Mutating a nanobody against a viral peptidase M15A domain

The target was the peptidase M15A C-terminal domain-containing protein from Prokaryotic dsDNA virus sp.

Target sequence: MTVQYKHFLLSEFDSPDLPGSGAKYMNRDFLNMLDLAADICKLQFIIVEGYRTKKQNYRLSGASNNSHLVGRAVVLECKNANKRYKMIAALLESGFTRIGIGRDQKTIYCDNDNLKPDMIWLY

Starting nanobody (both chains are numbered sequentially): QVQLVESGGGLVQPGGSLRLSCAASRSIDYLHAVGWYRQAPGKERESVASHPPFEPLNYADSVKGRFTISRDNAKNTVYLQMNSLKPEDTAVYYCTTVRLKSTDQSWGQGTQVTVSS

In silico complex, binder last:
């Protein structure tokens, strides 16, 4: 374990079909931004999904260009409106410009994929 | 492992409609990718409609505007509404699901749809 983060274990980002893939493939700048966001809002982030292999992406019918494939995206658990506000504010403050909000009100998505436009959307 | 059971198939005339249902044995939530595939005799299985987590619905070009995938997570059921059916829609239709943190993709046994005059 050559890199440590204050709020995460790298294995929390593993693709389910490839143990160790979080440590190998998650983008360092992304992880630093996420770690800062967790520190700003003082909340424990529960990682629902991090890195995704092409094989797993196919199983999920995911887009061929989604940011999980390059280790620049995460889905976080978020089941409370007050917590959602704090998490989104912290994500924005730490530099994220791409945030998705789950319509089921149970998750938040963010990525730092520089090839994609800034946006906040519902999914 | 989630068990999936399709129903709603049958024989229908061109231009008709069918609604397929896929009952799941366990909870389906928005973290599940859900989809409908079909396989006609002598052809490869192909995706018809799918809803990946956190992404827009996908439809095969051949069914856009005619088919609608939906789901009722409270009832653990996935649907495929098929309108304006054509003979080329004749196939066995399969539903499938997989959850984000799992590689365990489940498939139903299939339901036959036959479109014939």
């Amino acid at each position: 374990m050559t890199v440590q983060y204050k709020h995460f274990l790298l294995s929390e980002f593993d693709s389910p079909d490839l143990p160790g893939s979080g440590a190998k493939y998650m983008n360092r700048d992304f992880l630093n931004m996420l770690d800062l966001a967790a520190d700003i809002c003082k909340l424990q982030f529960i990682i629902v999904e991090g890195y995704r292999t092409k094989k797993q992406n196919y199983r999920l019918s995911g887009a061929s260009n989604n940011s999980h494939l390059v280790g620049r995206a995460v889905v976080l658990e978020c089941k409370n409106a007050n917590k959602r506000y704090k998490m989104i504010a912290a994500l924005l403050e730490s530099g994220f410009t791409r945030i998705g909000i789950g319509r089921d009100q149970k998750t938040i998505y963010c990525d730092n994929d520089n090839l994609k436009p800034d946006m906040i959307w519902l999914y | 492992q989630v068990q999936l059971v399709e129903s709603g198939g049958g024989l229908v005339q061109p231009g008709g409609s069918l609604r397929l249902s896929c009952a799941a044995s366990r909870s389906i939530d928005y973290l599940h990718a859900v989809g409908w595939y079909r396989q006609a005799p002598g052809k490869e299985r192909e995706s018809v409609a799918s809803h990946p987590p956190f992404e827009p619905l996908n439809y095969a070009d051949s069914v856009k505007g005619r088919f609608t995938i939906s789901r009722d997570n409270a009832k653990n059921t996935v649907y495929l509404q098929m309108n304006s059916l054509k003979p080329e829609d004749t196939a066995v239709y399969y539903c499938t699901t997989v959850r984000l943190k799992s590689t365990d993709q489940s498939w139903g046994q299939g339901t036959q749809v036959t479109v014939s005059s």

All structures and outcomes were predicted rather than measured, and real binding may differ.

Mutant 1. L31Y+A33F gave a large loss in predicted affinity against the starting design, the first reference. In CDR1, L31 had grazed target V48, and A33 had rested against L60 on a target helix. The mutant could not be placed reliably on the target. One or both aromatic rings may have been too bulky.

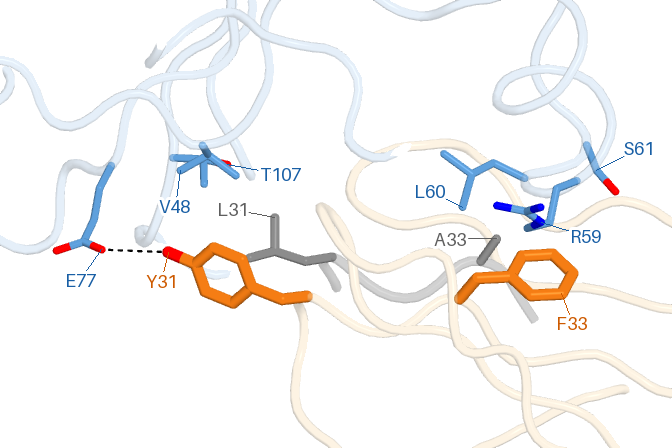
L31Y+A33F near target V48, L60 and T107, with old side chains gray, new ones orange and target residues blue. These views use one predicted model apiece and draw its polar contacts as dashes; the discussion ignores those that don't recur across predictions.

Mutant 2. S50Y+V98T was expected to bind far more weakly than the reference. S50 in CDR2 had brushed target S61, while V98 in CDR3 had lain against target R59 and L60. No dependable binding arrangement emerged, so added bulk at 50 could not be distinguished from added polarity at 98.

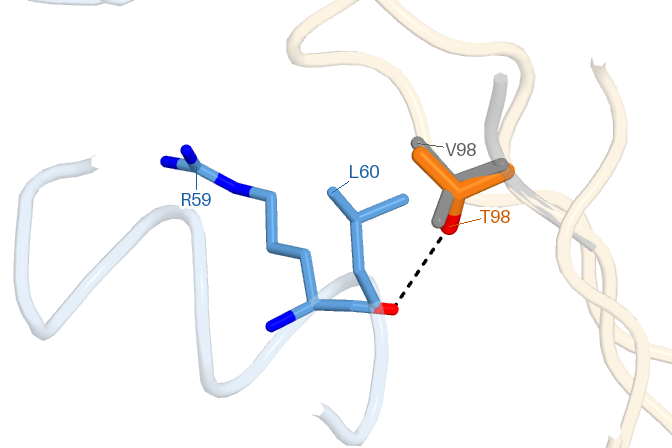
V98T with target R59 and L60.

Mutant 3. According to the prediction, I28L+P52E made the nanobody worse at holding the target. Position 28 in CDR1 made no consistent contact with either side chain. In CDR2, P52 had touched target S61 and G62, whereas E52 met target L60 and formed a salt bridge with target R52. The nanobody's E55 lost its own bridge to that arginine, suggesting competition between the acids, and its Y30 and P53 also lost contacts.

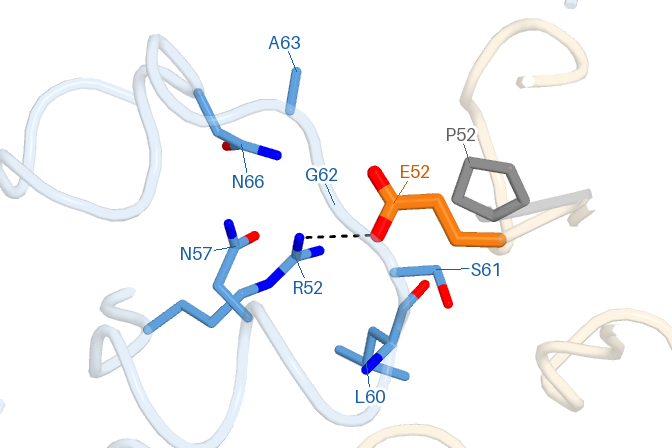
P52E with target R52, L60, S61 and G62.

Mutant 4. Y30L+L100P made a looser binder in the model. In CDR1, L30 kept the tyrosine's contact with target D104 and added R103. In CDR3, P100 still touched target E49 and L60 and gained a backbone hydrogen bond to Q56, but lost the leucine's contact with V48. Uncovering that hydrophobic residue may have been costly, although neither mutation was tested alone.

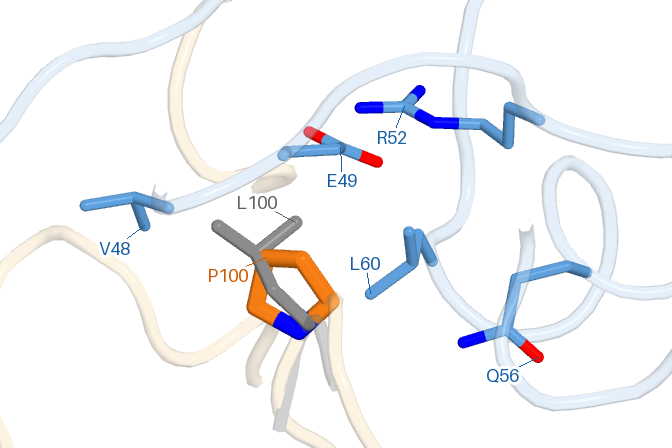
L100P with target V48, E49, Q56 and L60.

Mutant 5. F54V+K101G brought a gain in predicted affinity and became the reference. In CDR2, F54 had contacted target V75 and Y123; the valine lay against Y109 and Y123 on the target's strands. In CDR3, K101 had leaned on target V48, whereas glycine only skimmed P16 and V48. Nanobody L31 also reached target T107, perhaps because the smaller residue at 54 left room.

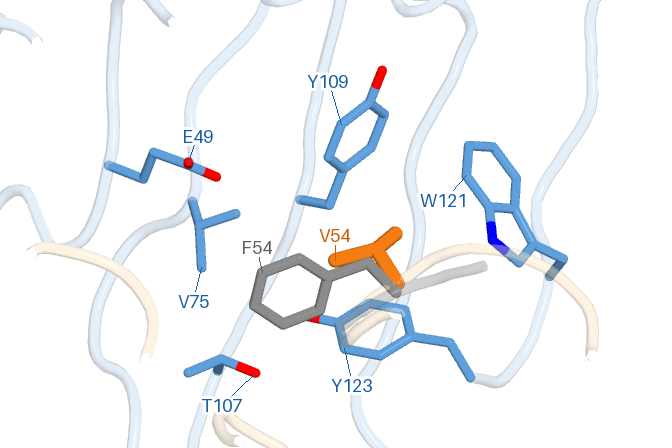
F54V with target V75, T107, Y109 and Y123.

Mutant 6. V98W was expected to bind far more weakly than the reference. Valine had fitted against target R59 and L60, but with tryptophan the model found no convincing complex. This single mutation suggested that there was too little space beside the helix for so large a ring.

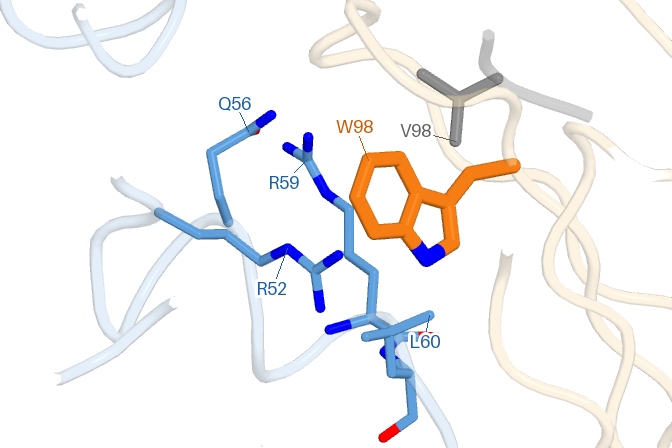
V98W with target R59 and L60.

Mutant 7. According to the prediction, A33S+V34T made the nanobody better at holding the target, and it became the reference. S33 preserved the alanine's contact with target L60 and added a hydrogen bond to its backbone. Neighboring position 34 had no lasting target contact before or after. The small hydroxyl-bearing side chain was a plausible source of the gain, though T34 may have contributed indirectly.

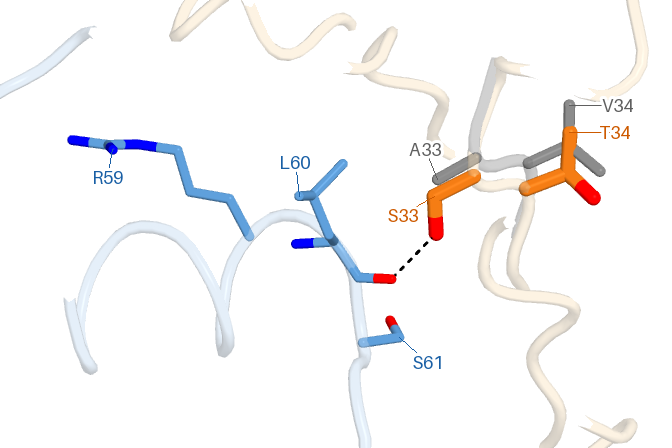
A33S+V34T near target R59, L60 and S61.

Mutant 8. P52D made a much looser binder in the model. Proline had rested on target S61; aspartate touched G62 and formed a salt bridge with target R52. As in mutant 3, nanobody E55 lost its bridge, and here it also lost target G62. New contacts from nanobody Y37 and S50 did not compensate. The acid apparently displaced an existing interaction, and removing proline may also have loosened the loop.

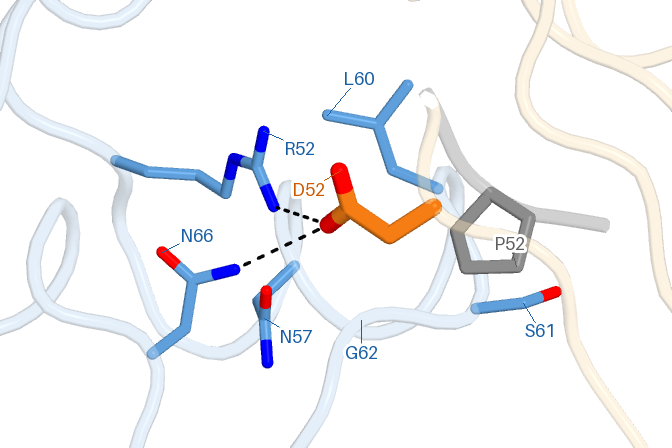
P52D with target R52, S61 and G62.

Mutant 9. V54F caused a loss in predicted affinity. Valine had contacted target Y109, W121 and Y123, while the restored phenylalanine met V75, T107 and Y123. Nanobody Y30 gained target K106 and T107, but L31 lost target T107 and L100 lost target V75. The ring seemed to take space from its neighbors, supporting a role for valine in the gain of mutant 5.

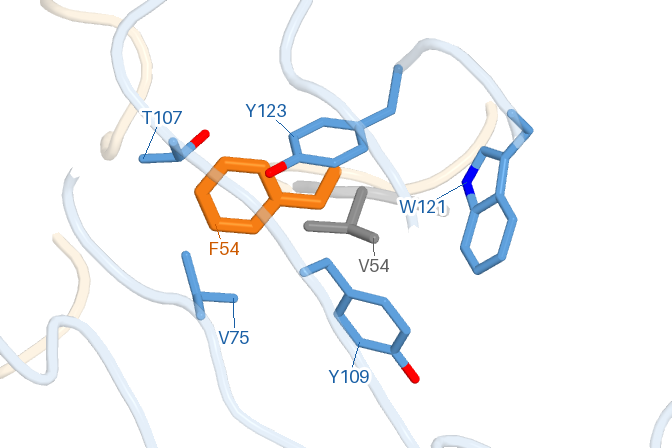
V54F with target V75, T107, Y109, W121 and Y123.

Mutant 10. S33F+V98T was expected to bind far more weakly than the reference. F33 touched target L60 and S61 but could not supply the serine's hydrogen bond. T98 stayed against target L60 and hydrogen-bonded to the backbone of R59. Nearby contacts shifted, with nanobody P52 losing target S61. Both substitutions had appeared in earlier mutants with large predicted losses, but neither was ever isolated.

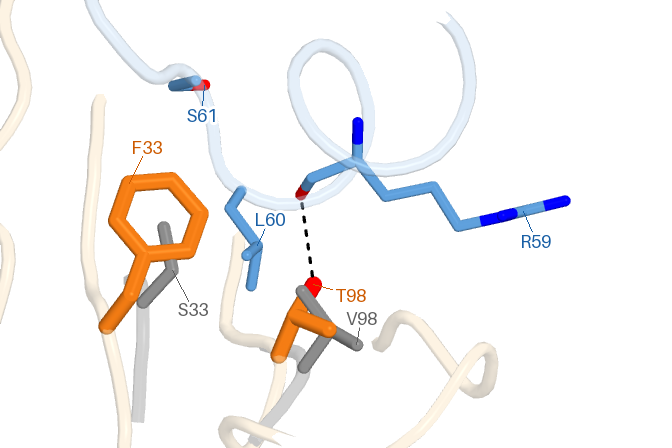
S33F+V98T with target R59, L60 and S61.

Mutant 11. According to the prediction, Y30R+S102D made the nanobody worse at holding the target. R30 kept the contact with target D104 and added R103 and Y123, but brought its positive charge close to that of R103. In CDR3, D102 retained the serine's backbone hydrogen bond to target Q56. Repulsion was a possible cause, although the aspartate could have contributed.

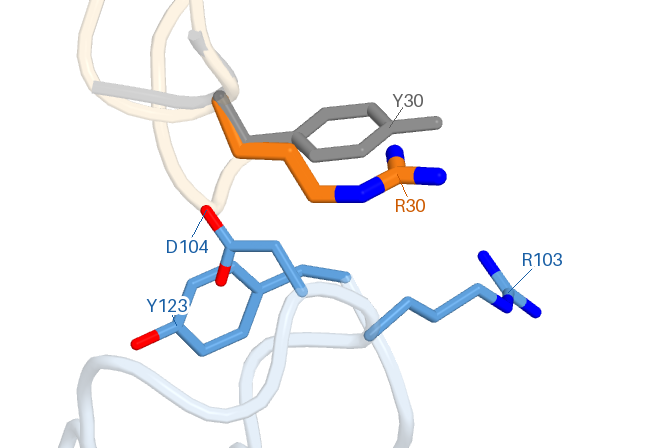
Y30R with target R103, D104 and Y123.

Mutant 12. S33T+P52L made a much looser binder in the model. T33 still touched target L60 but lacked the hydrogen bond to its backbone. L52 met target G62 in place of S61, and nanobody E55 lost its contact with that glycine. Despite some new contacts elsewhere, the larger side chains may have crowded this stretch of the target.

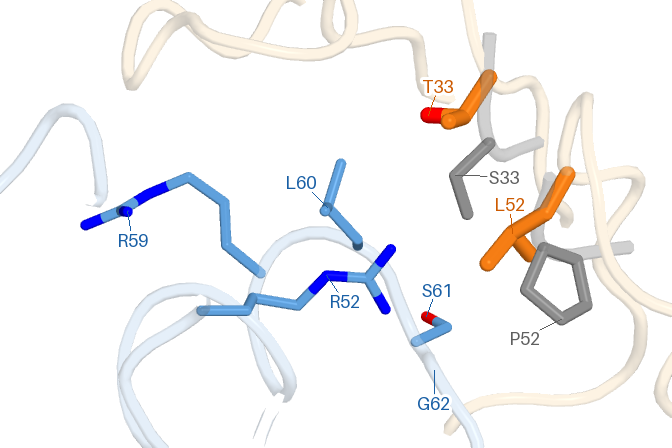
S33T+P52L with target L60, S61 and G62.

Mutant 13. S33T+S50R produced a large loss in predicted affinity. This time T33 kept both the contact and the hydrogen bond with target L60. R50 pressed against target S61 and hydrogen-bonded to it, where serine had made only slight contact. These interactions did not explain the loss.

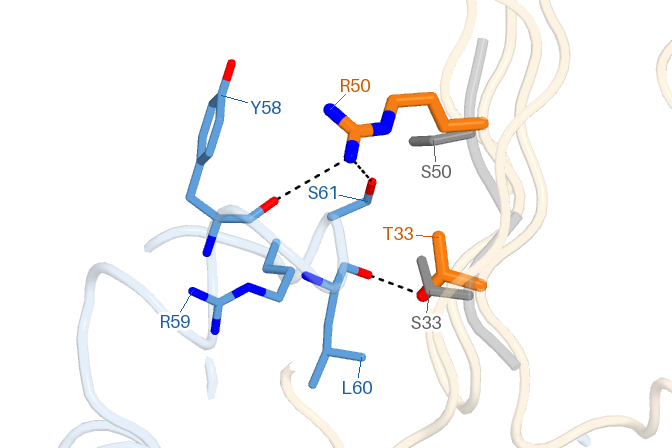
S33T+S50R with target L60 and S61.

Mutant 14. Y30F+R99I was expected to bind more weakly than the reference. F30 remained against target D104 and added a hydrogen bond through its own backbone. In CDR3, I99 only grazed target L60, as arginine had. Nanobody N58 gained a hydrogen bond to the backbone of target S61. The contacts offered no clear reason for the decline.

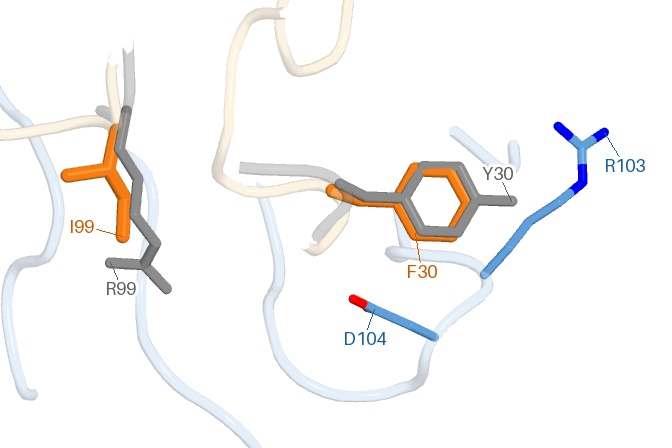
Y30F+R99I near target R103 and D104.

Mutant 15. According to the prediction, V54F+G101K made the nanobody worse at holding the target. This reversed mutant 5. Phenylalanine again gave up target Y109 and W121, reaching V48, V75 and T107, while nanobody L31 and L100 lost the same contacts as in mutant 9. Lysine, like glycine, only brushed the target. V54F alone had given a comparable result, so position 54 probably mattered more.

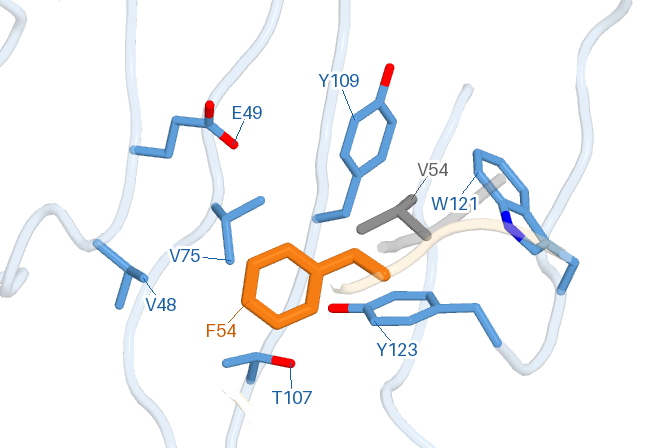
V54F with target V48, V75, T107, Y109 and W121.

Mutant 16. V98E+T103K made a much looser binder in the model, with no trustworthy placement on the target. In CDR3, V98 had contacted target R59 and L60, and T103 had contacted P16, D17 and R59. Opposite charges were thus nearby for both new residues, but fitting long, charged side chains into these sites may have cost more than any attraction repaid.

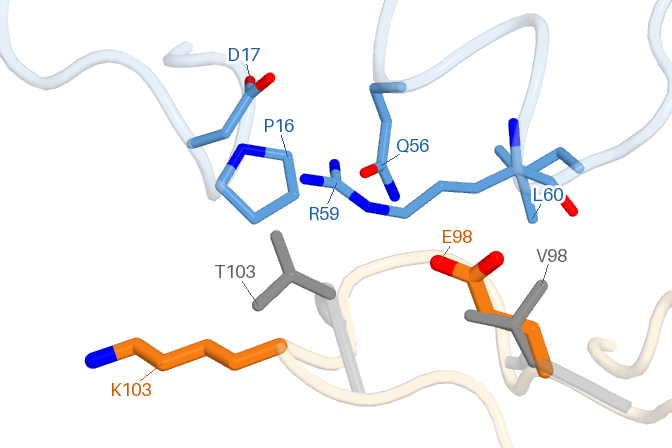
V98E+T103K laid onto the reference's pose, with target P16, D17, R59 and L60.

Mutant 17. E55G caused a loss in predicted affinity. This CDR2 glutamate had formed a salt bridge with target R52, touched G62, and hydrogen-bonded to N66 and the backbone of A63. Glycine kept none of these, and nanobody P52 also lost target S61. The glutamate therefore appeared to anchor CDR2 to the target loop.

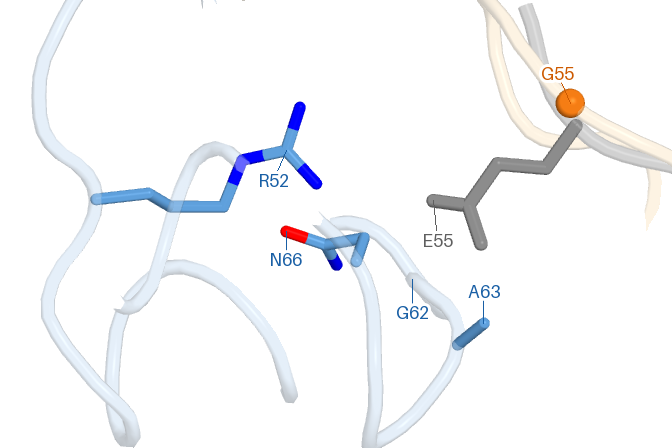
E55G with target R52, G62, A63 and N66.

Mutant 18. L100V was expected to bind more strongly than the reference, and replaced it. Valine kept the leucine's contacts with target V48, E49 and L60, giving up V75. Unlike the proline of mutant 4, it still covered V48. A more compact side chain may have fitted better, although the contacts alone did not account for the gain.

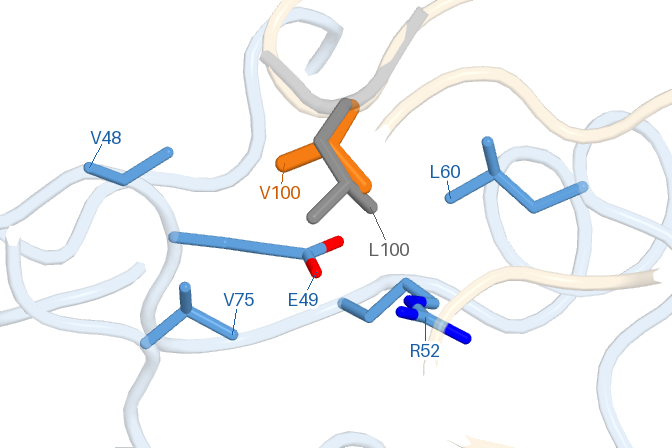
L100V with target V48, E49, L60 and V75.

The best design overall was mutant 18, carrying A33S+V34T+F54V+L100V+K101G. Its interface was modelled with confidence, and it was predicted to bind far better than the starting nanobody.

Final sequence: QVQLVESGGGLVQPGGSLRLSCAASRSIDYLHSTGWYRQAPGKERESVASHPPVEPLNYADSVKGRFTISRDNAKNTVYLQMNSLKPEDTAVYYCTTVRVGSTDQSWGQGTQVTVSS

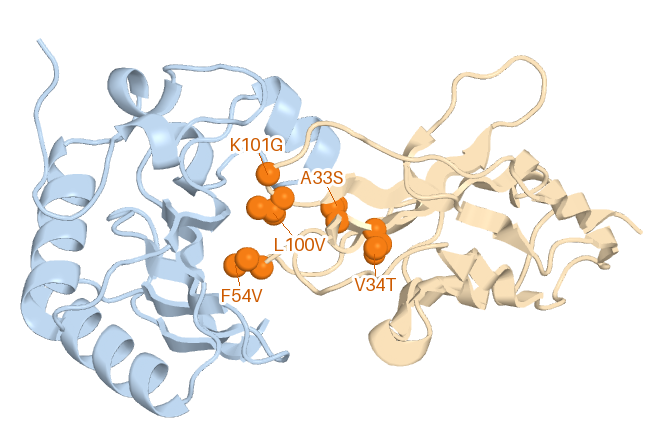
The final complex, with the target pale blue, the nanobody pale orange and side chains that differ from the start as orange spheres.

The predictions favored compact side chains around target L60: nanobody S33 to hydrogen-bond with its backbone, and P53, V98 and V100 for nonpolar contact, with V100 also covering target V48. Against target Y109 and Y123, they preferred valine to phenylalanine at nanobody position 54. They favored E55 as the partner of target R52, with proline kept at nanobody position 52. Nanobody Y30, L31, S102 and T103 completed the interface, though none was tested alone.

The changes to avoid, by these predictions, were an acid at nanobody position 52, removal of E55, and aromatic bulk at 54 or 98. Paired mutations also cautioned against larger residues at 33 and 50, polar ones at 98, and positive charge near target R103. A new salt bridge or hydrogen bond did not by itself improve predicted binding, especially when it displaced an existing one.